Q: What chemical problem does this site pose?

A: The target, a euryarchaeal Immunity protein 40 domain-containing protein, presents strands and loops where greasy and aromatic side chains mix with charges and exposed backbone. A binder must cover the former while leaving the polar groups satisfied. All structures and outcomes here are computed, and none has been tested by experiment.

Q: The target's sequence is: MNRKYGFPSYFPEILLEKAVDLKEIGIYNYAWKSDESIATVEFLANNGFIILGGDVFSLNNEVIESTGDSWYFESENIREKATIDESKEQAVSYIEKYAKKNTDEEYIYSIVFEASK

The starting binder is: MKKKKLTKQRARFNVKRILFQAKNSDPEVNPEELVKHLIRYVKVFLERVPDEDLEDEDVLFFKEIYEELEELREDFDEEKLEEVLEKLRKYLE

Here is the predicted structure of the unmutated complex.
């Protein structure tokens, strides 16, 4: 599989195989269900990417819709590694809380990230 | 529709995700499709601004960006698109 949307060439194929491509709703990104999105956040953070934030979509009967809910990393930090870890923790916390709170529907999460230098 | 408190960090994230789309767009997708995506992000942001924030400088900035993107959707101009992207980059500085 080809990695799109700025994901690194070494991004795990097993995660990519579970990705929902948001192109069909006009968005140049992937999204995953909660567990896979957390694994994606952890992988990217462990490989030097800051998790800037993300967006939440609903997936019902193959129909993808934006919820309008999102999170963003808020921190000013002098140390690069601590900033990455904080961004990972904020993302994981948001996704876990969202999935727990909203058990009636299936949600998928897109991640916005950038290389740390 | 759920309203979201306006903060500088929320506004900055909206700009960052717009620039993320522009940077990572599929090279096979034409620029008109990119403009449609950017419009959607600005439109959703503006729709969620609470009434008390409608005159905020950041909201007025995004209203201007929205209008410029709508002009680009109707009559695409690569130079004008780059001008819009540069305004967004300057917003983050």
């Amino acid at each position: 599989m080809n990695r799109k949307y700025g994901f690194p060439s070494y991004f795990p194929e097993i995660l990519l195989e579970k990705a929902v491509d948001l192109k069909e709703i006009g968005i140049y990104n992937y999204a995953w269900k909660s567990d896979e999105s957390i694994a994606t956040v952890e992988f990217l953070a462990n490989n030097g990417f800051i998790i800037l934030g993300g967006d939440v979509f609903s997936l019902n009967n193959e129909v993808i819709e934006s919820t309008g809910d999102s999170w963003y990393f808020e921190s000013e930090n002098i140390r690069e590694k601590a900033t990455i870890d904080e961004s990972k923790e904020q993302a994981v916390s948001y996704i876990e809380k969202y999935a727990k709170k909203n058990t009636d529907e299936e949600y998928i999460y897109s991640i916005v990230f950038e290389a740390s230098k | 529709m759920k309203k979201k408190k306006l903060t500088k960090q929320r506004a900055r994230f909206n700009v960052k995700r717009i620039l993320f789309q522009a940077k990572n767009s599929d090279p096979e997708v034409n620029p008109e499709e990119l403009v449609k995506h950017l419009i959607r992000y600005v439109k959703v942001f503006l729709e969620r601004v609470p009434d008390e924030d409608l005159e905020d400088e950041d909201v007025l900035f995004f209203k201007e960006i929205y209008e410029e993107l709508e002009e680009l959707r109707e009559d695409f101009d690569e130079e004008k698109l780059e001008e819009v992207l540069e305004k967004l980059r300057k917003y983050l500085e």

How do they meet?

A: The binder's first helix lies across the target's strands, while the following loop and second helix gather around target Tyr28. Each design is compared with the template, the best binder so far.

Q: In which direction does binder Phe13 to Thr push predicted binding?

A: Downward. In the first helix, Phe13 covers target Leu52, Gly53, Tyr72 and Val112. Threonine keeps only Tyr72 and the binder shifts, suggesting that this patch needs a larger side chain.

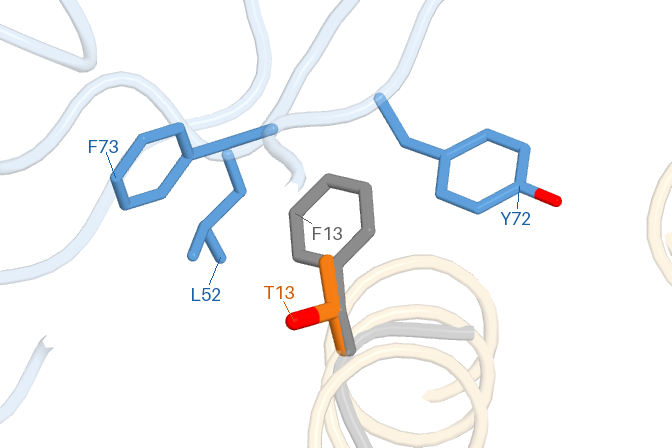
Phe13 to Thr near target Leu52, Tyr72 and Phe73, with the old binder overlaid on the new pose (old side chain gray, new orange, target residues blue). Throughout, dashed lines are the polar contacts of just the one model drawn; the text counts only contacts that most of the models share.

Q: Do Phe20 to Tyr and Glu33 to Ile favour binding or disfavour it?

A: They are predicted to disfavour it. Phe20, further along that helix, rests against target Asn29, Val112 and Phe113; tyrosine retains only Val112. Position 33, in the second helix, only grazes the target either way, so a poorly accommodated hydroxyl is the likelier cause.

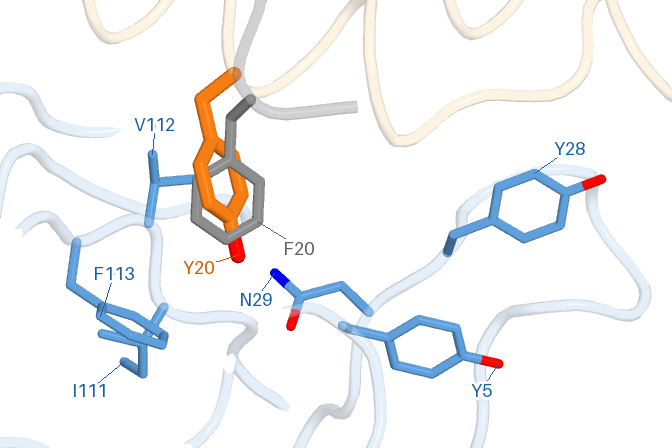
Phe20 to Tyr near target Asn29, Val112 and Phe113.

Q: With Gln9 to Leu, Phe13 to Leu, Arg17 to Trp and Gln21 to Leu, is binding tightened or loosened?

A: Greatly loosened in the prediction, with no reliable placement. These first-helix substitutions remove a ring, Arg17's salt bridge to target Asp55 and Gln21's hydrogen bond to the target Tyr28 backbone. Any of those losses could contribute.

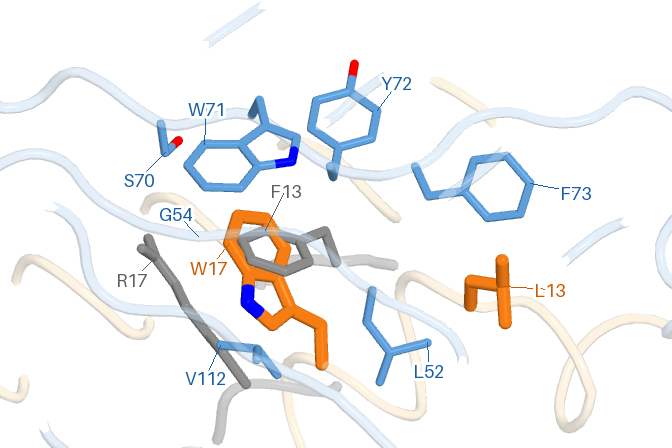
Arg17 to Trp and Phe13 to Leu near target Leu52, Tyr72 and Val112.

Q: Suppose Asn24 becomes Ser. What happens to binding?

A: Predicted binding stays about level. Loop residue Asn24 leans on target Tyr5, whereas serine only brushes Tyr5 and Gly6, so this contact seems to contribute little. The starting binder remains the template.

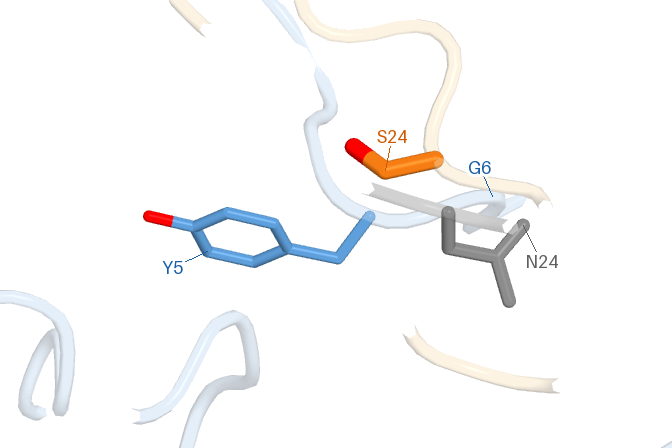
Asn24 to Ser near target Tyr5 and Gly6.

Q: Which way do Arg17 to Gly, Asn24 to Tyr, Val29 to Ile and Glu33 to Arg push binding?

A: Sharply downward, as modelled, leaving no dependable pose. Glycine gives up the salt bridge to target Asp55 and generally destabilizes helices, but the four effects cannot be separated.

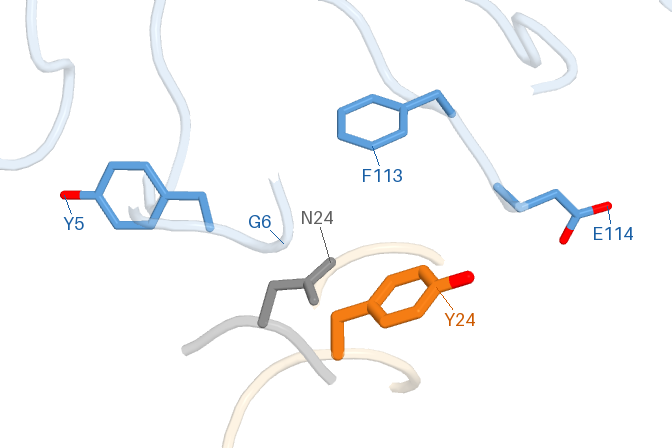
Asn24 to Tyr near target Tyr5 and Gly6, with the variant overlaid on the earlier pose.

Q: Does Val29 to Ile alone favour binding or disfavour it?

A: Neither, the prediction suggests. This loop residue keeps its contact with target Tyr28 and adds Lys23, to no evident benefit. By itself, it does not explain the previous design's drop.

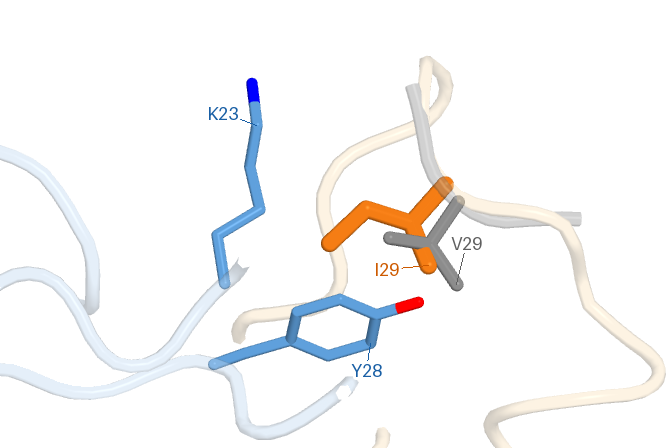
Val29 to Ile near target Lys23 and Tyr28.

Q: With Lys4 to His, Ser25 to Met, Glu33 to Leu and His37 to Asp, is binding tightened or loosened?

A: Seemingly neither, as computed. Positions 4 and 33 remain marginal, and 25 still meets target Tyr28. In the second helix, Asp37 lacks histidine's hydrogen bonds to target Tyr28 and the Gly26 backbone, so these look dispensable unless another substitution compensates.

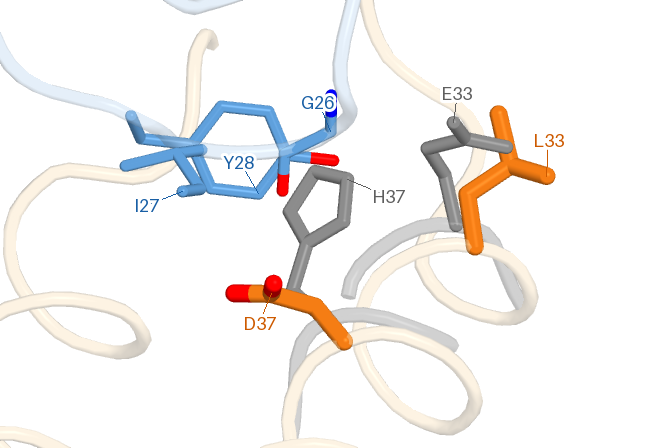
His37 to Asp and Glu33 to Leu near target Gly26, Ile27 and Tyr28.

Q: What happens with Arg10 to Ala, Phe20 to Met, Arg40 to Tyr and Arg48 to Glu?

A: Predicted binding decreases. Ala10 still meets target Tyr72 and position 40 stays peripheral, but Met20 misses target Phe113 and Glu48 leaves target Gly68. Losing ring-to-ring packing may matter, as may removing three positive charges near an acidic surface.

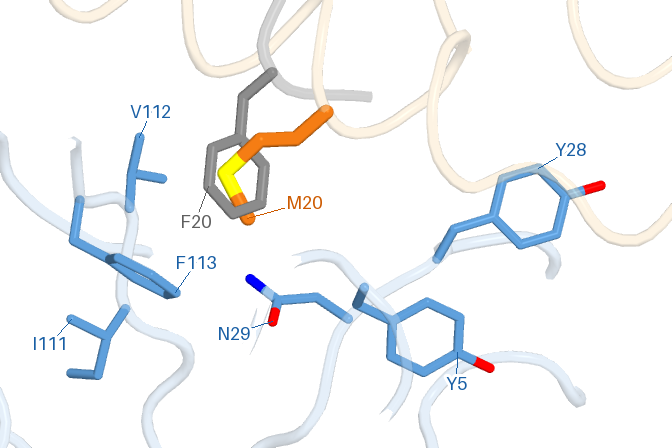
Phe20 to Met near target Asn29, Val112 and Phe113.

Q: Where do Phe20 to Ala, Gln21 to Leu, Asn24 to Gly and Val29 to Phe push binding?

A: Downward, in the prediction. Ala20 hardly reaches target Val112, positions 21 and 29 come away from target Tyr28, and Gly24 leaves target Tyr5. The binder shifts, probably because several neighbouring supports go together.

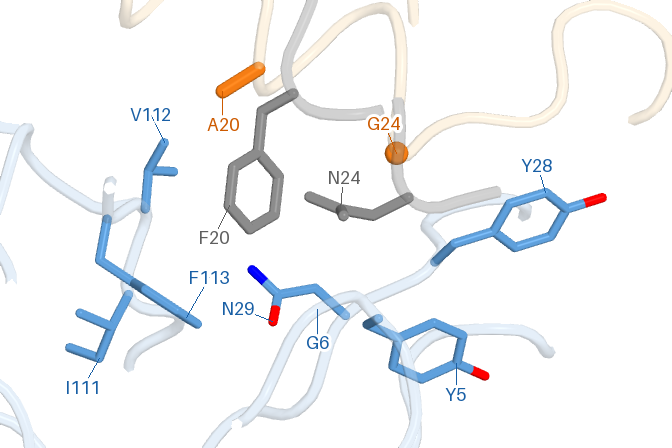
Phe20 to Ala and Asn24 to Gly near target Tyr5, Val112 and Phe113.

Q: Do Gln9 to Phe and Phe13 to Tyr favour binding or disfavour it?

A: They are predicted to favour it, and this design becomes the template. Phe9 lies against target Tyr72 and Glu74, as glutamine did. Tyr13 keeps the old ring's packing and adds hydrogen bonds to target Asp55 and the Gly54 backbone. A hydroxyl with ready partners plausibly helps, though Phe9 may share the credit.

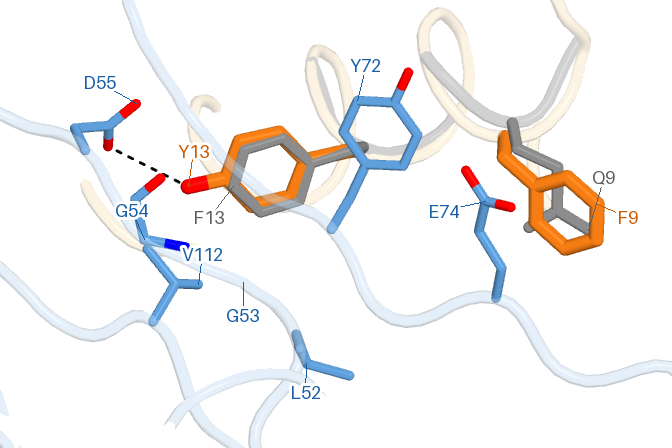
Phe13 to Tyr and Gln9 to Phe near target Gly54, Asp55, Tyr72 and Glu74.

Q: With Arg17 to Gln, is binding tightened or loosened?

A: Greatly loosened, by the look of the prediction. The salt bridge to target Asp55 becomes a neutral hydrogen bond, and binder Lys4 loses its links to target Gly68 and Asp69. Charge pairing appears valuable here, so the template keeps arginine.

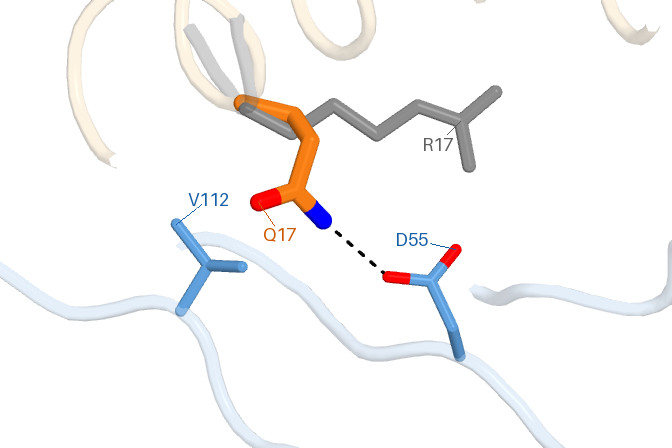
Arg17 to Gln near target Asp55 and Val112.

Q: Suppose Lys16 becomes Tyr. What happens?

A: Predicted binding increases, giving a new template. In the first helix, lysine touches target Leu52; tyrosine also reaches Ile78, and binder Arg12 gains hydrogen bonds to the backbone of target Phe73 and Ser75. A ring may suit this greasy spot better than a flexible, charged chain.

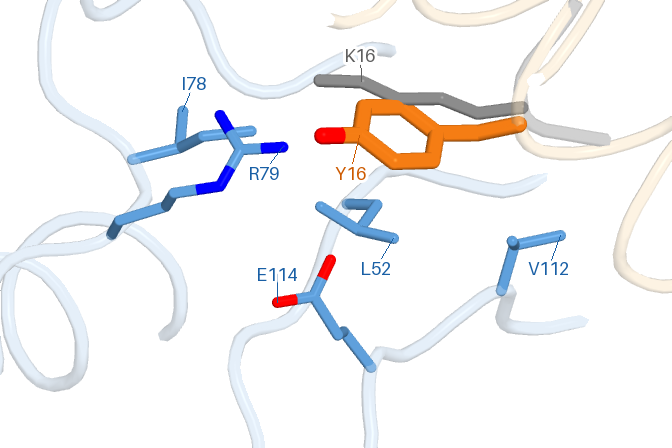
Lys16 to Tyr near target Leu52 and Ile78.

Q: In which direction do Gln21 to Met, Ser25 to Pro, His37 to Asn and Pro50 to Leu push binding?

A: Upward, as modelled, and all four enter the template. Met21 gives up glutamine's hydrogen bonds to the target backbone but still packs against target Ile27 and Tyr28. Pro25 stays on Tyr28 and may stiffen the loop, Asn37 adds a hydrogen bond to Tyr28, and Leu50 makes no lasting contact. No single substitution can be credited.

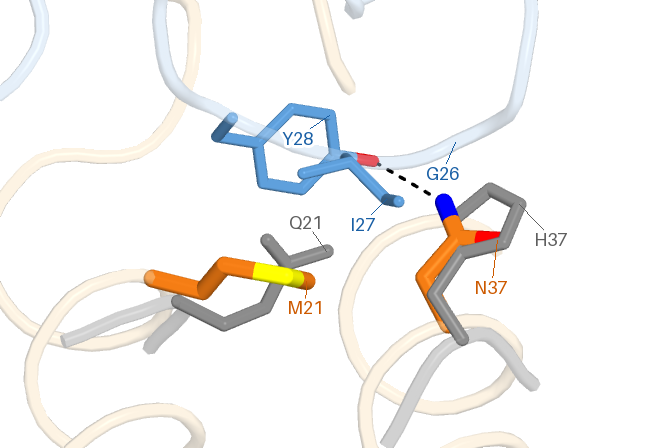
Gln21 to Met and His37 to Asn near target Gly26, Ile27 and Tyr28.

Q: Do Arg17 to Ser and Pro25 to Leu favour binding or disfavour it?

A: The prediction disfavours them. Leu25 maintains contact with target Tyr28, but Ser17 scarcely reaches target Asp55. Binder Tyr41 now hydrogen-bonds to that aspartate, perhaps partly offsetting the lost salt bridge.

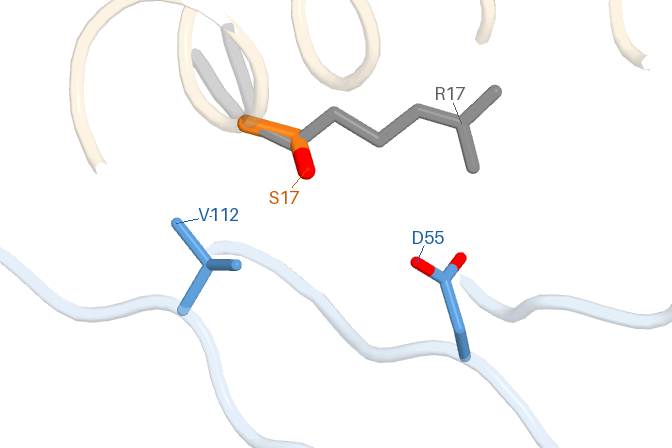
Arg17 to Ser near target Asp55 and Val112.

Q: With Arg10 to Leu, Tyr13 to His, Val29 to Ala and Arg40 to Leu, is binding tightened or loosened?

A: Much loosened, as computed. Positions 10 and 29 keep their partners, but His13 loses both of tyrosine's hydrogen bonds and no longer covers target Leu52 or Val112. Leu40 also drops a hydrogen bond to the target Ile25 backbone. Position 13 is a likely culprit, though not isolated.

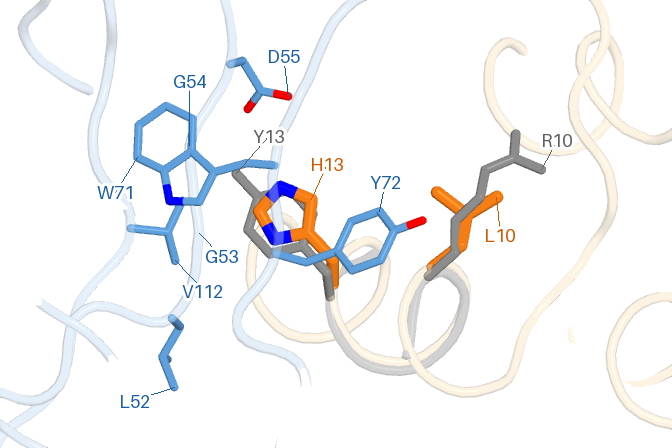
Tyr13 to His and Arg10 to Leu near target Gly54, Asp55 and Tyr72.

Q: What happens with Tyr16 to His?

A: Predicted binding stays roughly put, and the template keeps tyrosine. Histidine holds target Leu52 but loses Ile78, and binder Arg12's backbone hydrogen bonds to the target disappear. Those extra contacts therefore explain tyrosine's earlier gain poorly; a ring against Leu52 may suffice.

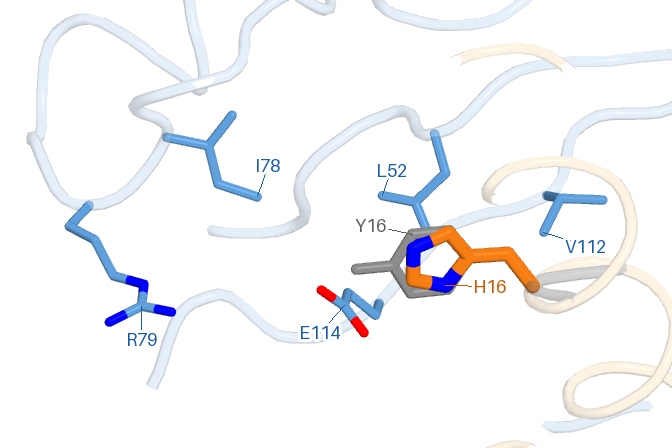
Tyr16 to His near target Leu52 and Ile78.

Q: Which way do Thr7 to Met, Phe20 to Val, Met21 to Lys and Glu28 to Leu push binding?

A: Steeply downward in the prediction, with no trustworthy pose. Thr7 is marginal, but the other substitutions remove the ring against target Phe113, put a charge beside target Ile27 and eliminate a salt bridge to target Lys23. Their shares are unknown.

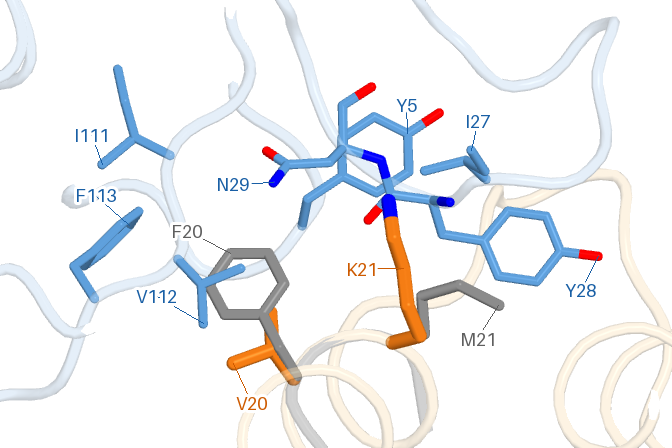
Phe20 to Val and Met21 to Lys near target Ile27, Tyr28 and Phe113, with the variant overlaid on the earlier pose.

Q: Which design is best overall?

A: The template carrying Phe9, Tyr13, Tyr16, Met21, Pro25, Asn37 and Leu50. It has a confidently modelled interface and is predicted to bind far better than the start.

Its sequence is: MKKKKLTKFRARYNVYRILFMAKNPDPEVNPEELVKNLIRYVKVFLERVLDEDLEDEDVLFFKEIYEELEELREDFDEEKLEEVLEKLRKYLE

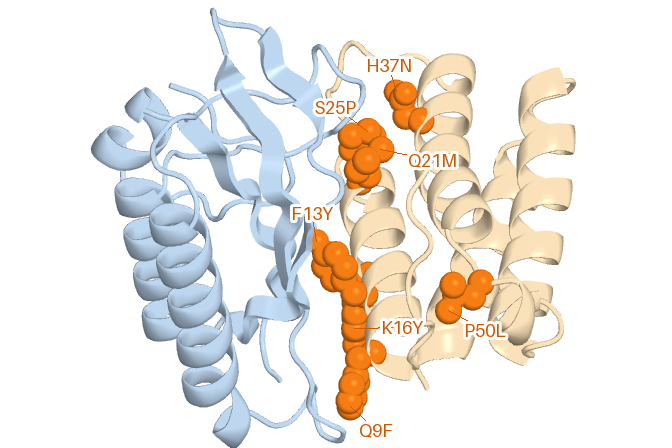
The final complex, with the target pale blue, the binder pale orange and side chains that differ from the start as orange spheres.

Q: What does this target want from a binder?

A: The predictions favour a first helix rich in rings, with a well-placed positive charge. Position 13 wants a large aromatic over target Leu52, Tyr72 and Val112, with tyrosine also reaching Gly54 and Asp55. Position 17 wants arginine opposite target Asp55, and 16 wants tyrosine or histidine against target Leu52. Every design replacing Phe20, beside target Val112 and Phe113, fares worse, although each carries other substitutions.

Phe9 against target Tyr72, and Met21, Pro25 and Asn37 around target Tyr28, are favoured only as groups. Positions 24 and 29 tolerate conservative swaps. The predictions argue against shrinking 13, neutralizing 17, replacing 20 even with tyrosine, or stripping several polar contacts for greasy side chains at once.